The target is a DUF86 domain-containing protein: MKKERTCKMFIEDIIVSINKIEEYIKDFSYEKFNSNEMVVDAVIRNFEIIGEAVNNIPKEIHDKDNNIPWKEMKGLRNMVLHEYFGIDKSIIWEIANKDLAEVKPKIKLLLKSLK

The starting antibody Fv, numbered sequentially along each chain: VH: QVQLQQSGADLVRPGASVKLSCTASGFTFIRGGVHWVKQRPEQGLEWIGRIFSLLRWPKYAPKFQDKATLTADTSSNTAYLQLSSLTSEDTAVYYCGRLLRKSSWGQGTTLTVSS VL: DIVMTQSQKLMSTSVGDRVSITCKASQIVENVVAWYQQKPGQSPKPLIYLASNRNTGVPDRFTGSGSGTDFTLTINNVQSDDLADYFCLQNFGSLLTFGAGTKLELK

Structure prediction before any mutation:
């Protein structure tokens, strides 16, 4: 019960950050995204928030839904170092524009199951 | 300059599994997505999926979700395509590659499934 | 799924001609389209990325155009070395899809 209420807050943080990313890149092409460093930085900041929120969700909650890519989402915080690692911004764009849209309904369903 | 070297041709029996490899060489590690593509004789190209090597985050075309498993080993600069429950329809040439920007393709691996 | 349609499966041409190969997306894909050339027994060779940009080493006689749903690969002054299969690819949608290809051959 206590873990589920605390977990609910982190799951909500994931949804909020996904929604922010969607708003920031609304009507963007990849070329517009790639040339707008402020938006790139804002997306990466929200990747970090998502990764930290996943890190704070207990393993037993992760085990409740195997269709959510928990391990991969936890790794999103590594994108803060994208220039240092030489990561192509196209990866950041694909996660922001495509992968998180597929994840969001799964996260929302999990949130409902904890109420 | 990135070169993609794929594992050699393989002949396997129906029902078996096989693991195909794709190794990047050069000074740049695989920092983008590694894509896998199937081509059968007289048929077009089919996208199997891609994996973000650093994040180890796979994504599959629906047709291949129960057939293919994508993994990556960043220490060896190698991506893998595992195919399970092989049938004659899995007989094909399999390519790994980076698609669209800075595109490069491996030489292909011929897989033959025969009883 | 975004379907990429190459309505011409086979095109006959002569050396020196100008040829246009078309690709139509079932949905808007902006400019996130690539063109590839493939000869028998070889891996695909990249020609065009982002609808209109030539890859390194691709001759100037290859040009790409279009955006949204309608895309064209144009080959000016066709050479015998240009006889191959040509196909488009979109990476705008959540799934990547290829056109079925257009084979270019001599009359």
């Amino acid at each position: 019960m206590k873990k589920e209420r605390t977990c609910k807050m982190f799951i909500e943080d994931i949804i909020v950050s996904i929604n922010k990313i969607e708003e920031y890149i609304k009507d963007f092409s990849y070329e517009k995204f790639n040339s707008n460093e402020m938006v790139v930085d804002a997306v990466i900041r929200n990747f970090e928030i998502i990764g930290e929120a996943v890190n704070n969700i207990p393993k037993e909650i992760h085990d409740k839904d195997n269709n959510i890519p928990w391990k991969e989402m936890k790794g999103l915080r590594n994108m803060v170092l994208h220039e240092y690692f030489g990561i192509d911004k196209s990866i950041i764009w694909e996660i922001a524009n495509k992968d998180l849209a597929e994840v969001k309904p799964k996260i929302k369903l999990l949130l409902k199951s904890l109420k | 300059q990135v070169q993609l070297q794929q594992s050699g041709a393989d002949l396997v029996r129906p029902g078996a599994s096989v693991k195909l490899s794709c190794t990047a060489s050069g000074f740049t590690f695989i920092r983008g997505g590694v894509h896998w593509v199937k081509q059968r004789p007289e048929q077009g190209l089919e996208w199997i999926g891609r994996i973000f090597s650093l994040l180890r985050w796979p994504k599959y075309a629906p047709k291949f979700q129960d057939k293919a498993t994508l993994t990556a080993d960043t220490s060896s600069n190698t991506a893998y395509l595992q195919l399970s429950s092989l049938t004659s329809e899995d007989t094909a040439v399999y390519y790994c590659g980076r698609l669209l920007r800075k595109s490069s393709w491996g030489q292909g691996t011929t897989l033959t499934v025969s009883s | 799924d975004i379907v990429m349609t190459q309505s011409q499966k086979l095109m006959s041409t002569s050396v020196g001609d100008r040829v246009s190969i078309t690709c139509k997306a079932s949905q808007i894909v902006e400019n996130v389209v690539a063109w590839y050339q493939q000869k028998p027994g070889q891996s695909p060779k990249p020609l065009i990325y982002l609808a209109s940009n030539r890859n390194t080493g691709v001759p100037d006689r290859f040009t790409g155009s279009g955006s949204g749903t309608d895309f064209t690969l144009t080959i000016n002054n066709v050479q015998s070395d240009d006889l191959a299969d040509y196909f488009c690819l979109q990476n705008f949608g959540s799934l990547l899809t290829f056109g079925a290809g257009t084979k270019l051959e001599l009359k």

Nothing here is measured in a lab; every structure and every effect is a computer prediction.

## Candidate 1

Three heavy swaps, G to Y at position 33, F to D at 52 and L to R at 55, give a poorer predicted binder. In the starting design, two CDR-H2 residues cover nonpolar surface: heavy F52 lies against target I91, E94 and I95, and heavy L55 against target G75 and M79. Burying charges there is probably costly, but the candidate cannot be placed reliably, so its contacts are unknown.

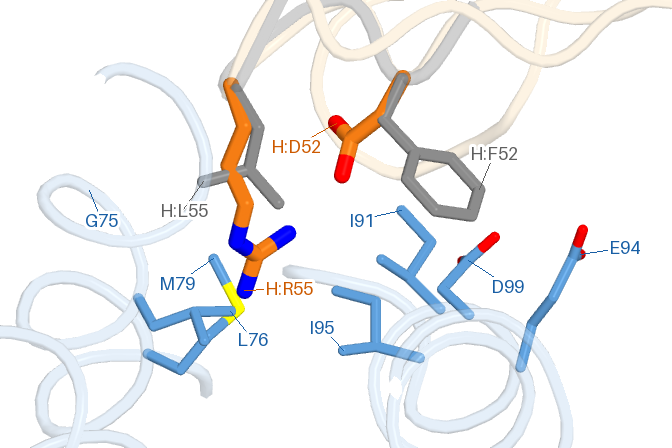
Heavy L55R and F52D, laid onto the earlier pose near target M79, I91 and I95, with old side chains gray, new ones orange and target residues blue. Here and below, any dashes link polar atoms that lie close in one sampled model; a bond that most other predictions lack is treated as absent in the text.

## Candidate 2

Swapping heavy L to Y at position 55, heavy R to S at 98 and light N to Y at 91 is predicted to be deleterious. Light N91, in CDR-L3, hydrogen-bonds to target K98 through its backbone, while heavy R98 has no lasting contact. Either tyrosine might crowd the interface, though the modelled complex is too uncertain to tell.

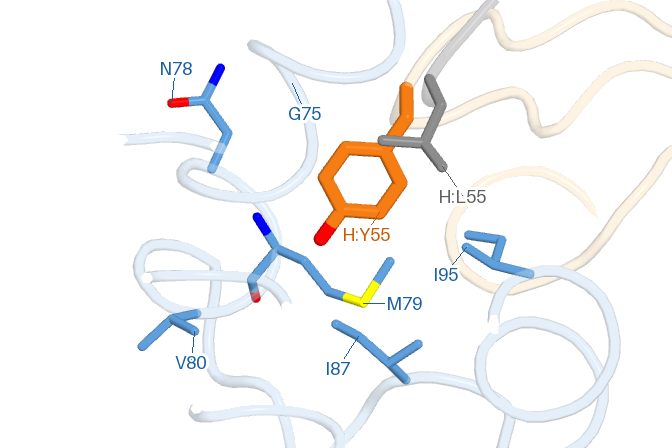
Heavy L55Y near target G75, M79, I87 and I95.

## Candidate 3

With heavy R to N at position 31, F to N at 52 and L to I at 55, the design is a poorer predicted binder. Heavy R31, in CDR-H1, reaches a target loop, hydrogen-bonding to the F85 backbone and touching G86. No trustworthy pose emerges after the swaps. Small, polar asparagine seems a weak substitute for heavy F52 against the target's isoleucines, but its effect is not isolated.

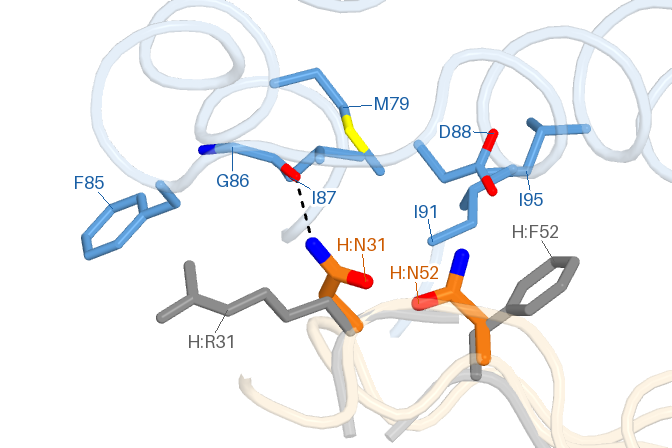
Heavy R31N and F52N near target F85, G86, I91 and I95.

## Candidate 4

A single heavy swap, G to M at position 32, makes a much better predicted binder. Both residues only graze target I91, so direct contact does not explain the gain. The new contacts appear in CDR-H2, where heavy L55 adds target L76 and heavy W57 adds target M73. Glycine is unusually flexible, and replacing it may steady CDR-H1 and help the neighboring loop settle. This becomes the current lead.

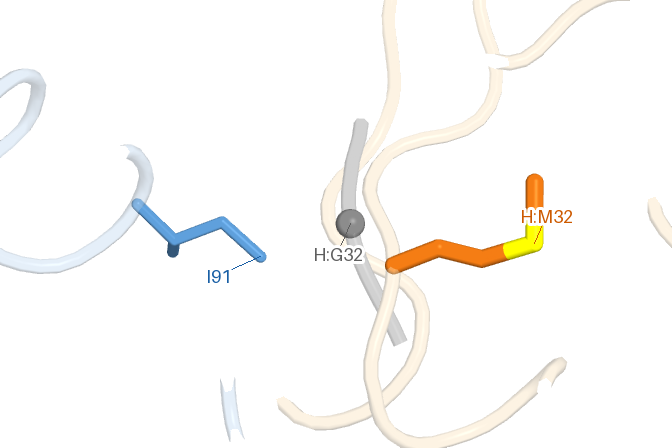
Heavy G32M beside target I91.

## Candidate 5

Heavy I to V at position 30, G to P at 33 and P to N at 58 are together predicted to be strongly deleterious. The original residues merely brush target I87, I91 and E72, respectively, and the candidate has no dependable pose. Proline restricts the backbone, so adding one and removing another may distort both loops. Heavy M32 remains the only swap carried forward.

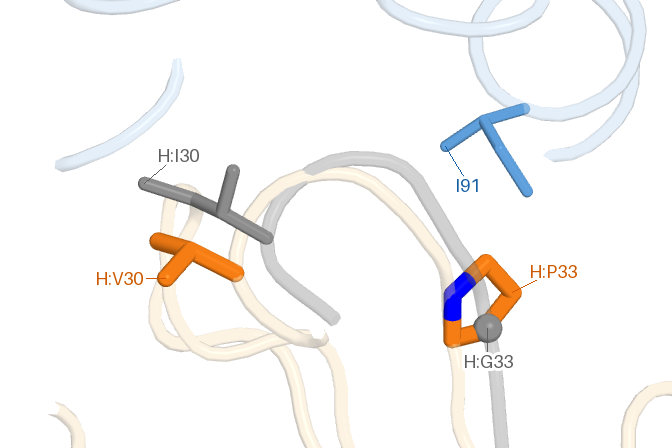
Heavy I30V and G33P with target I91.

## Candidate 6

Next come heavy R to V at position 31, light N to S at 31 and light L to P at 50, yielding a poorer predicted binder. Heavy V31 touches target F85, G86 and I87, but its side chain cannot replace arginine's hydrogen bond to the F85 backbone. The shorter light S31 loses a hydrogen bond to target E31, which light position 50 skims before and after. The lost polar contacts may outweigh the added packing.

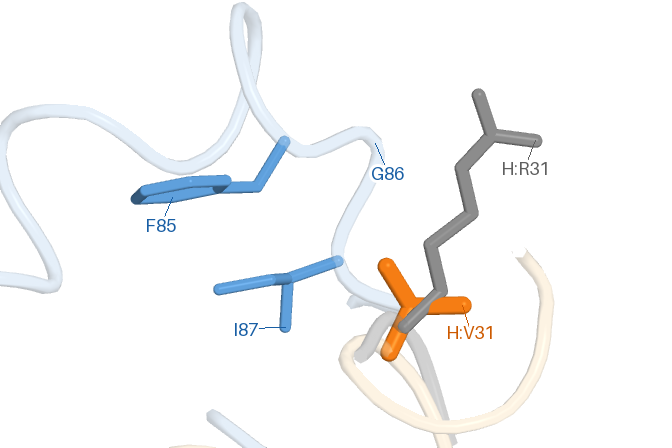
Heavy R31V against target F85, G86 and I87.

## Candidate 7

Predicted binding falls sharply when the heavy chain takes M to S at position 32, G to I at 33 and R to G at 56. Heavy I33 makes fuller contact with target I91, while positions 32 and 56 stay at the fringe. However, heavy L55 loses target L76, a contact that arrived with heavy M32. That makes the methionine's removal a reasonable suspect, although three simultaneous swaps cannot prove it.

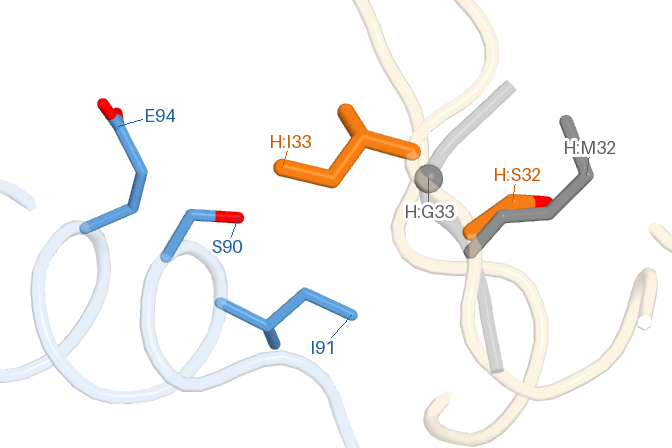
Heavy G33I and M32S near target S90, I91 and E94.

## Candidate 8

Three adjacent heavy swaps, L to F at position 54, L to G at 55 and R to T at 56, produce a far poorer predicted binder. In the current lead, heavy L54 rests on target F85 and I87, and heavy L55 on target G75, L76 and M79. Glycine has no side chain to cover the latter patch, and phenylalanine may fit awkwardly next door. The pose is too doubtful to confirm either idea.

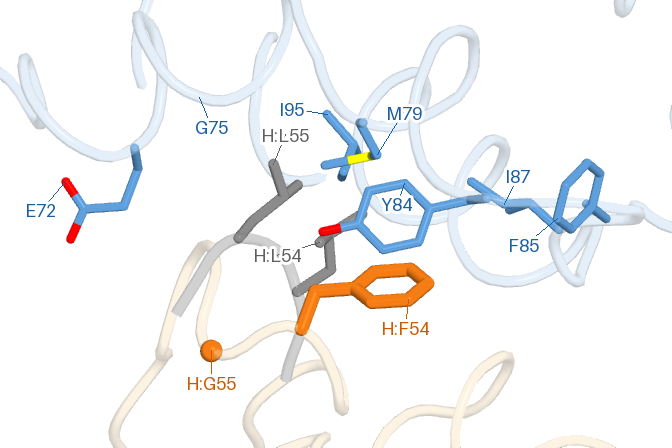
Heavy L54F and L55G near target G75, M79, F85 and I87.

## Candidate 9

The combination of heavy F to L at position 52, R to M at 56 and R to M at 101 is predicted to be deleterious. Heavy L52 keeps target I91 and I95 but no longer reaches E94. Heavy M56 stays peripheral, and heavy M101, in CDR-H3, sits more closely on target Y30. Meanwhile heavy W57 loses target M73 and I95, suggesting that the seating of CDR-H2 matters more than a gain at the edge.

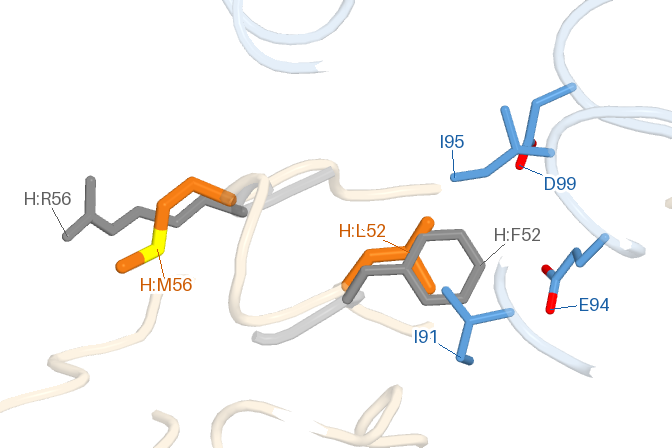
Heavy F52L and R56M near target I91, E94, I95 and D99.

## Candidate 10

Heavy R to K at position 31, light N to T at 91 and light S to Q at 94 are jointly predicted to be beneficial. Light S94 only skims target E102, whereas the longer Q94 lies along target K98 and hydrogen-bonds to its backbone. Light T91 preserves its own backbone bond to that lysine, and heavy L100 gains contact with target E94.

There are costs: heavy K31 stays on the target loop without the F85 hydrogen bond, and salt bridges disappear from heavy R50 to target E94 and from heavy K59 to target E102. The closer fit around target K98 may compensate. All three swaps enter the current lead.

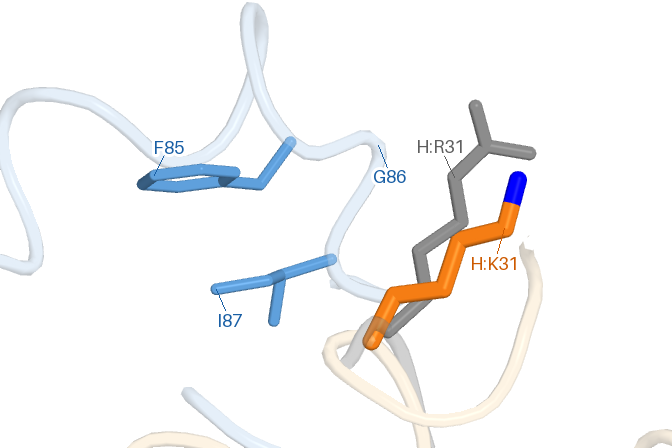
Heavy R31K beside target F85, G86 and I87.

## Candidate 11

A better predicted binder results from heavy F to I at position 52, R to G at 56 and L to W at 100. Heavy I52 retains the nonpolar contacts with target I91 and I95, and G56 remains marginal. Where heavy L100 meets only target E94, tryptophan's broad rings also span Y30 and S90, a plausible source of the gain. Heavy K59 recovers its salt bridge to target E102, although heavy I30 and K31 leave target F85 and heavy L55 leaves target L76. The current lead adopts all three swaps.

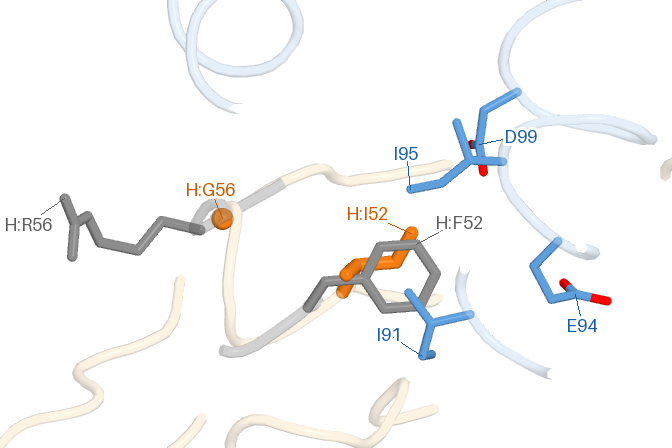
Heavy F52I and R56G near target I91, E94, I95 and D99.

## Candidate 12

Swapping heavy T to N at position 28, heavy W to L at 100 and light Q to K at 94 gives a much poorer predicted binder. Heavy position 28 makes no persistent contact either way. Heavy L100 keeps target E94 but gives up Y30 and S90. Light K94 forms a salt bridge with target E102, abandoning glutamine's contact with target K98 and its hydrogen bond, here to the target N97 backbone. The new charge pair apparently cannot repay those losses.

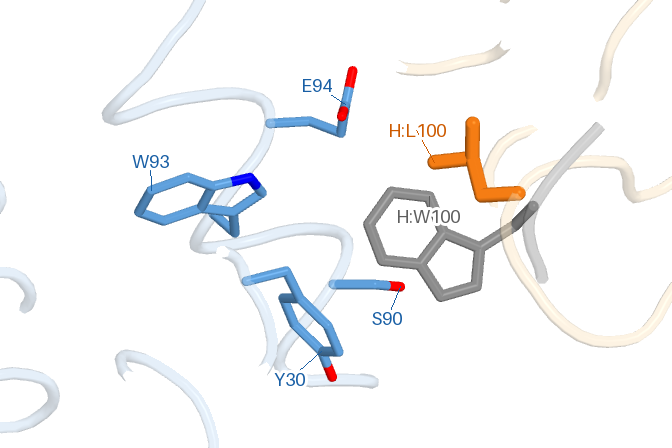
Heavy W100L near target Y30, S90, W93 and E94.

## Candidate 13

On its own, heavy L to F at position 55 is predicted to be deleterious. Leucine touches target G75 and M79, and phenylalanine adds L76, I87 and I95, so the contacts alone do not explain the result. Perhaps the rigid ring fits only with some strain. Touching more of the target does not necessarily improve a design.

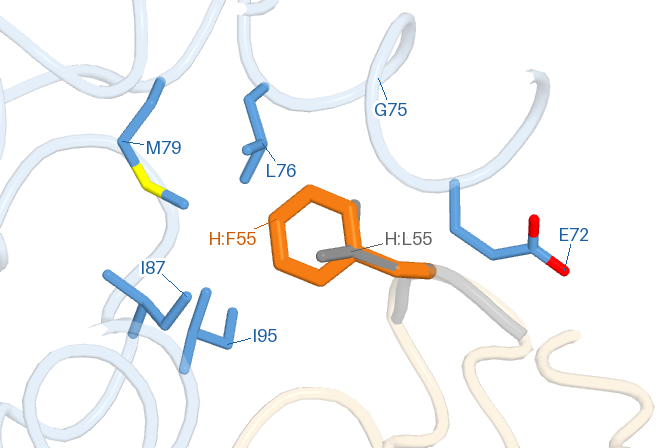
Heavy L55F among target G75, L76, M79, I87 and I95.

## Candidate 14

Heavy L to F at position 54, heavy L to D at 55 and light G to L at 93 leave a far poorer predicted binder. Its placement is unreliable, so only the old contacts offer clues. Aspartate would put a charge on the nonpolar patch at target G75 and M79. Light G93 hydrogen-bonds to target K98 through its backbone, and adding a side chain could disturb that approach.

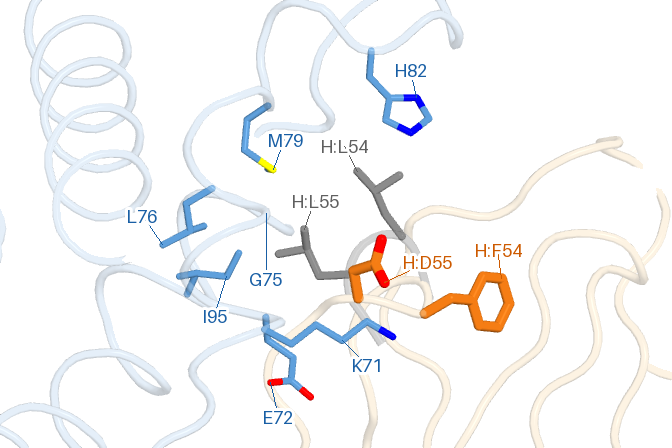
Heavy L55D and L54F, laid onto the earlier pose near target E72, G75, L76 and M79.

## Candidate 15

Together, heavy G to I at position 33, heavy L to I at 54 and light L to S at 95 are predicted to be beneficial. Heavy I33 turns a glancing contact into packing against target I91 and E94, and heavy I54 does likewise at target M79. Light position 95 has no regular partner either way. Heavy R50 regains its salt bridge to target E94, while heavy W100 loses that residue and heavy R98 loses a salt bridge to target D88.

The isoleucines probably fill gaps along the target's helices. Heavy I33 also appeared in candidate 7, but this time heavy M32 is present. All three swaps join the current lead.

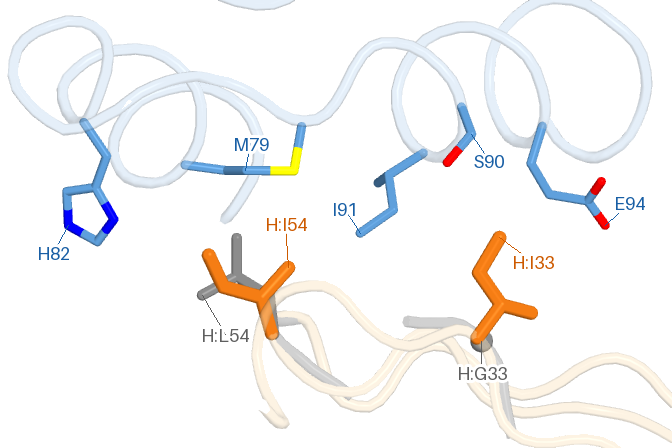
Heavy L54I and G33I near target M79, I91 and E94.

## Candidate 16

The design becomes a poorer predicted binder with heavy K to N at position 102, heavy S to A at 103 and light Q to K at 94. Neither heavy position holds the target directly, although neighboring heavy R101 loses its salt bridge to target E31. Light K94 drops glutamine's packing and hydrogen bond at target K98 and finds no replacement. As in candidate 12, neutral glutamine seems better suited to lying beside the target's lysine.

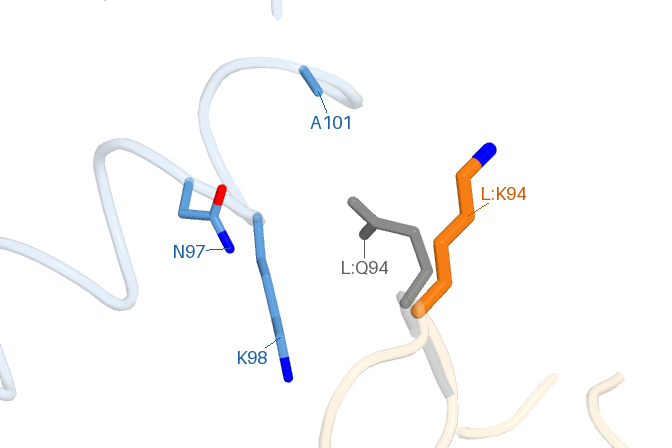
Light Q94K near target N97, K98 and A101.

## Candidate 17

Heavy I to F at position 33, G to K at 56 and K to Q at 59 are predicted to be markedly deleterious. Heavy F33 adds target S90 to I91 and E94, but heavy R50 no longer packs against target E94, hinting at crowding. Heavy Q59 trades the salt bridge with target E102 for hydrogen bonds to target D99 and E102, giving up a positive charge beside two acids. Heavy K56 hardly reaches target E72.

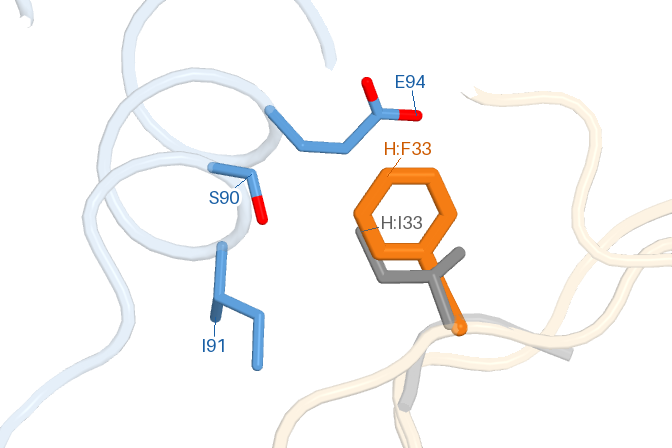
Heavy I33F against target S90, I91 and E94.

## Candidate 18

Light F to A at position 92 is predicted to be neutral. Both residues have only slight contact with target K98, suggesting that the ring contributes little to this interface. The swap is not carried forward.

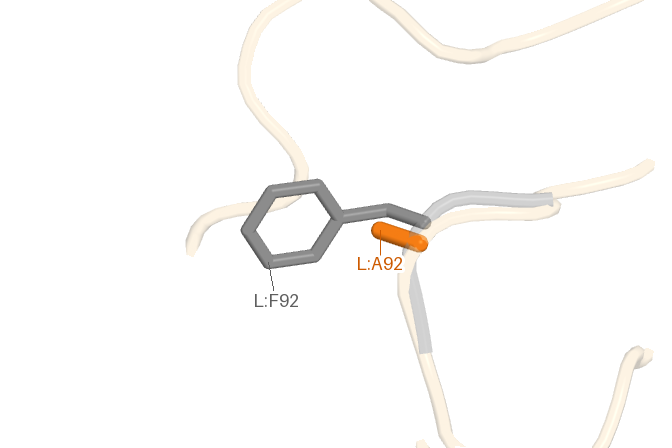
Light F92A, with no target residue close enough to be drawn.

## What the predictions favor

The best design is candidate 15, a far better predicted binder than the start, with a confidently modelled interface: VH: QVQLQQSGADLVRPGASVKLSCTASGFTFIKMIVHWVKQRPEQGLEWIGRIISILGWPKYAPKFQDKATLTADTSSNTAYLQLSSLTSEDTAVYYCGRLWRKSSWGQGTTLTVSS VL: DIVMTQSQKLMSTSVGDRVSITCKASQIVENVVAWYQQKPGQSPKPLIYLASNRNTGVPDRFTGSGSGTDFTLTINNVQSDDLADYFCLQTFGQSLTFGAGTKLELK

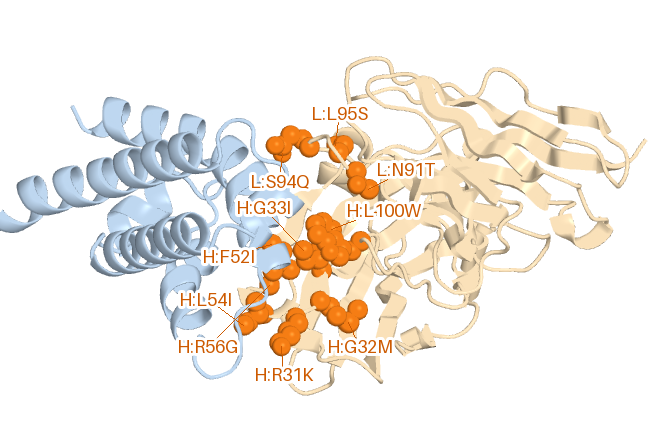
The final complex, with the target pale blue, the binder pale orange and side chains that differ from the start as orange spheres.

The predictions favor branched, nonpolar side chains against the target's helices: heavy I33 and I52 around target I91, E94 and I95, and heavy I54 and L55 around target G75, L76 and M79. Tryptophans cover broader surfaces, with heavy W57 spanning target P69, E72, M73, L76, I95 and D99, and heavy W100 covering target Y30 and S90. Heavy M32, the only isolated improvement, appears to help indirectly.

Positive charges suit the surrounding acids. Heavy R50 pairs with target E94 and D99, heavy K59 with target E102, and heavy R101 with target E31, while heavy K31 lies against target D88. Target K98 is held by the backbones of light T91 and G93 and by the neutral, polar side chain of light Q94.

The predictions argue against charged or small polar residues at heavy 52, replacing leucine at heavy 55, shrinking heavy 32 or 100, rings at heavy 33 or 54, and lysine at light 94. Apart from phenylalanine at heavy 55, these warnings come from combined swaps and remain inferences.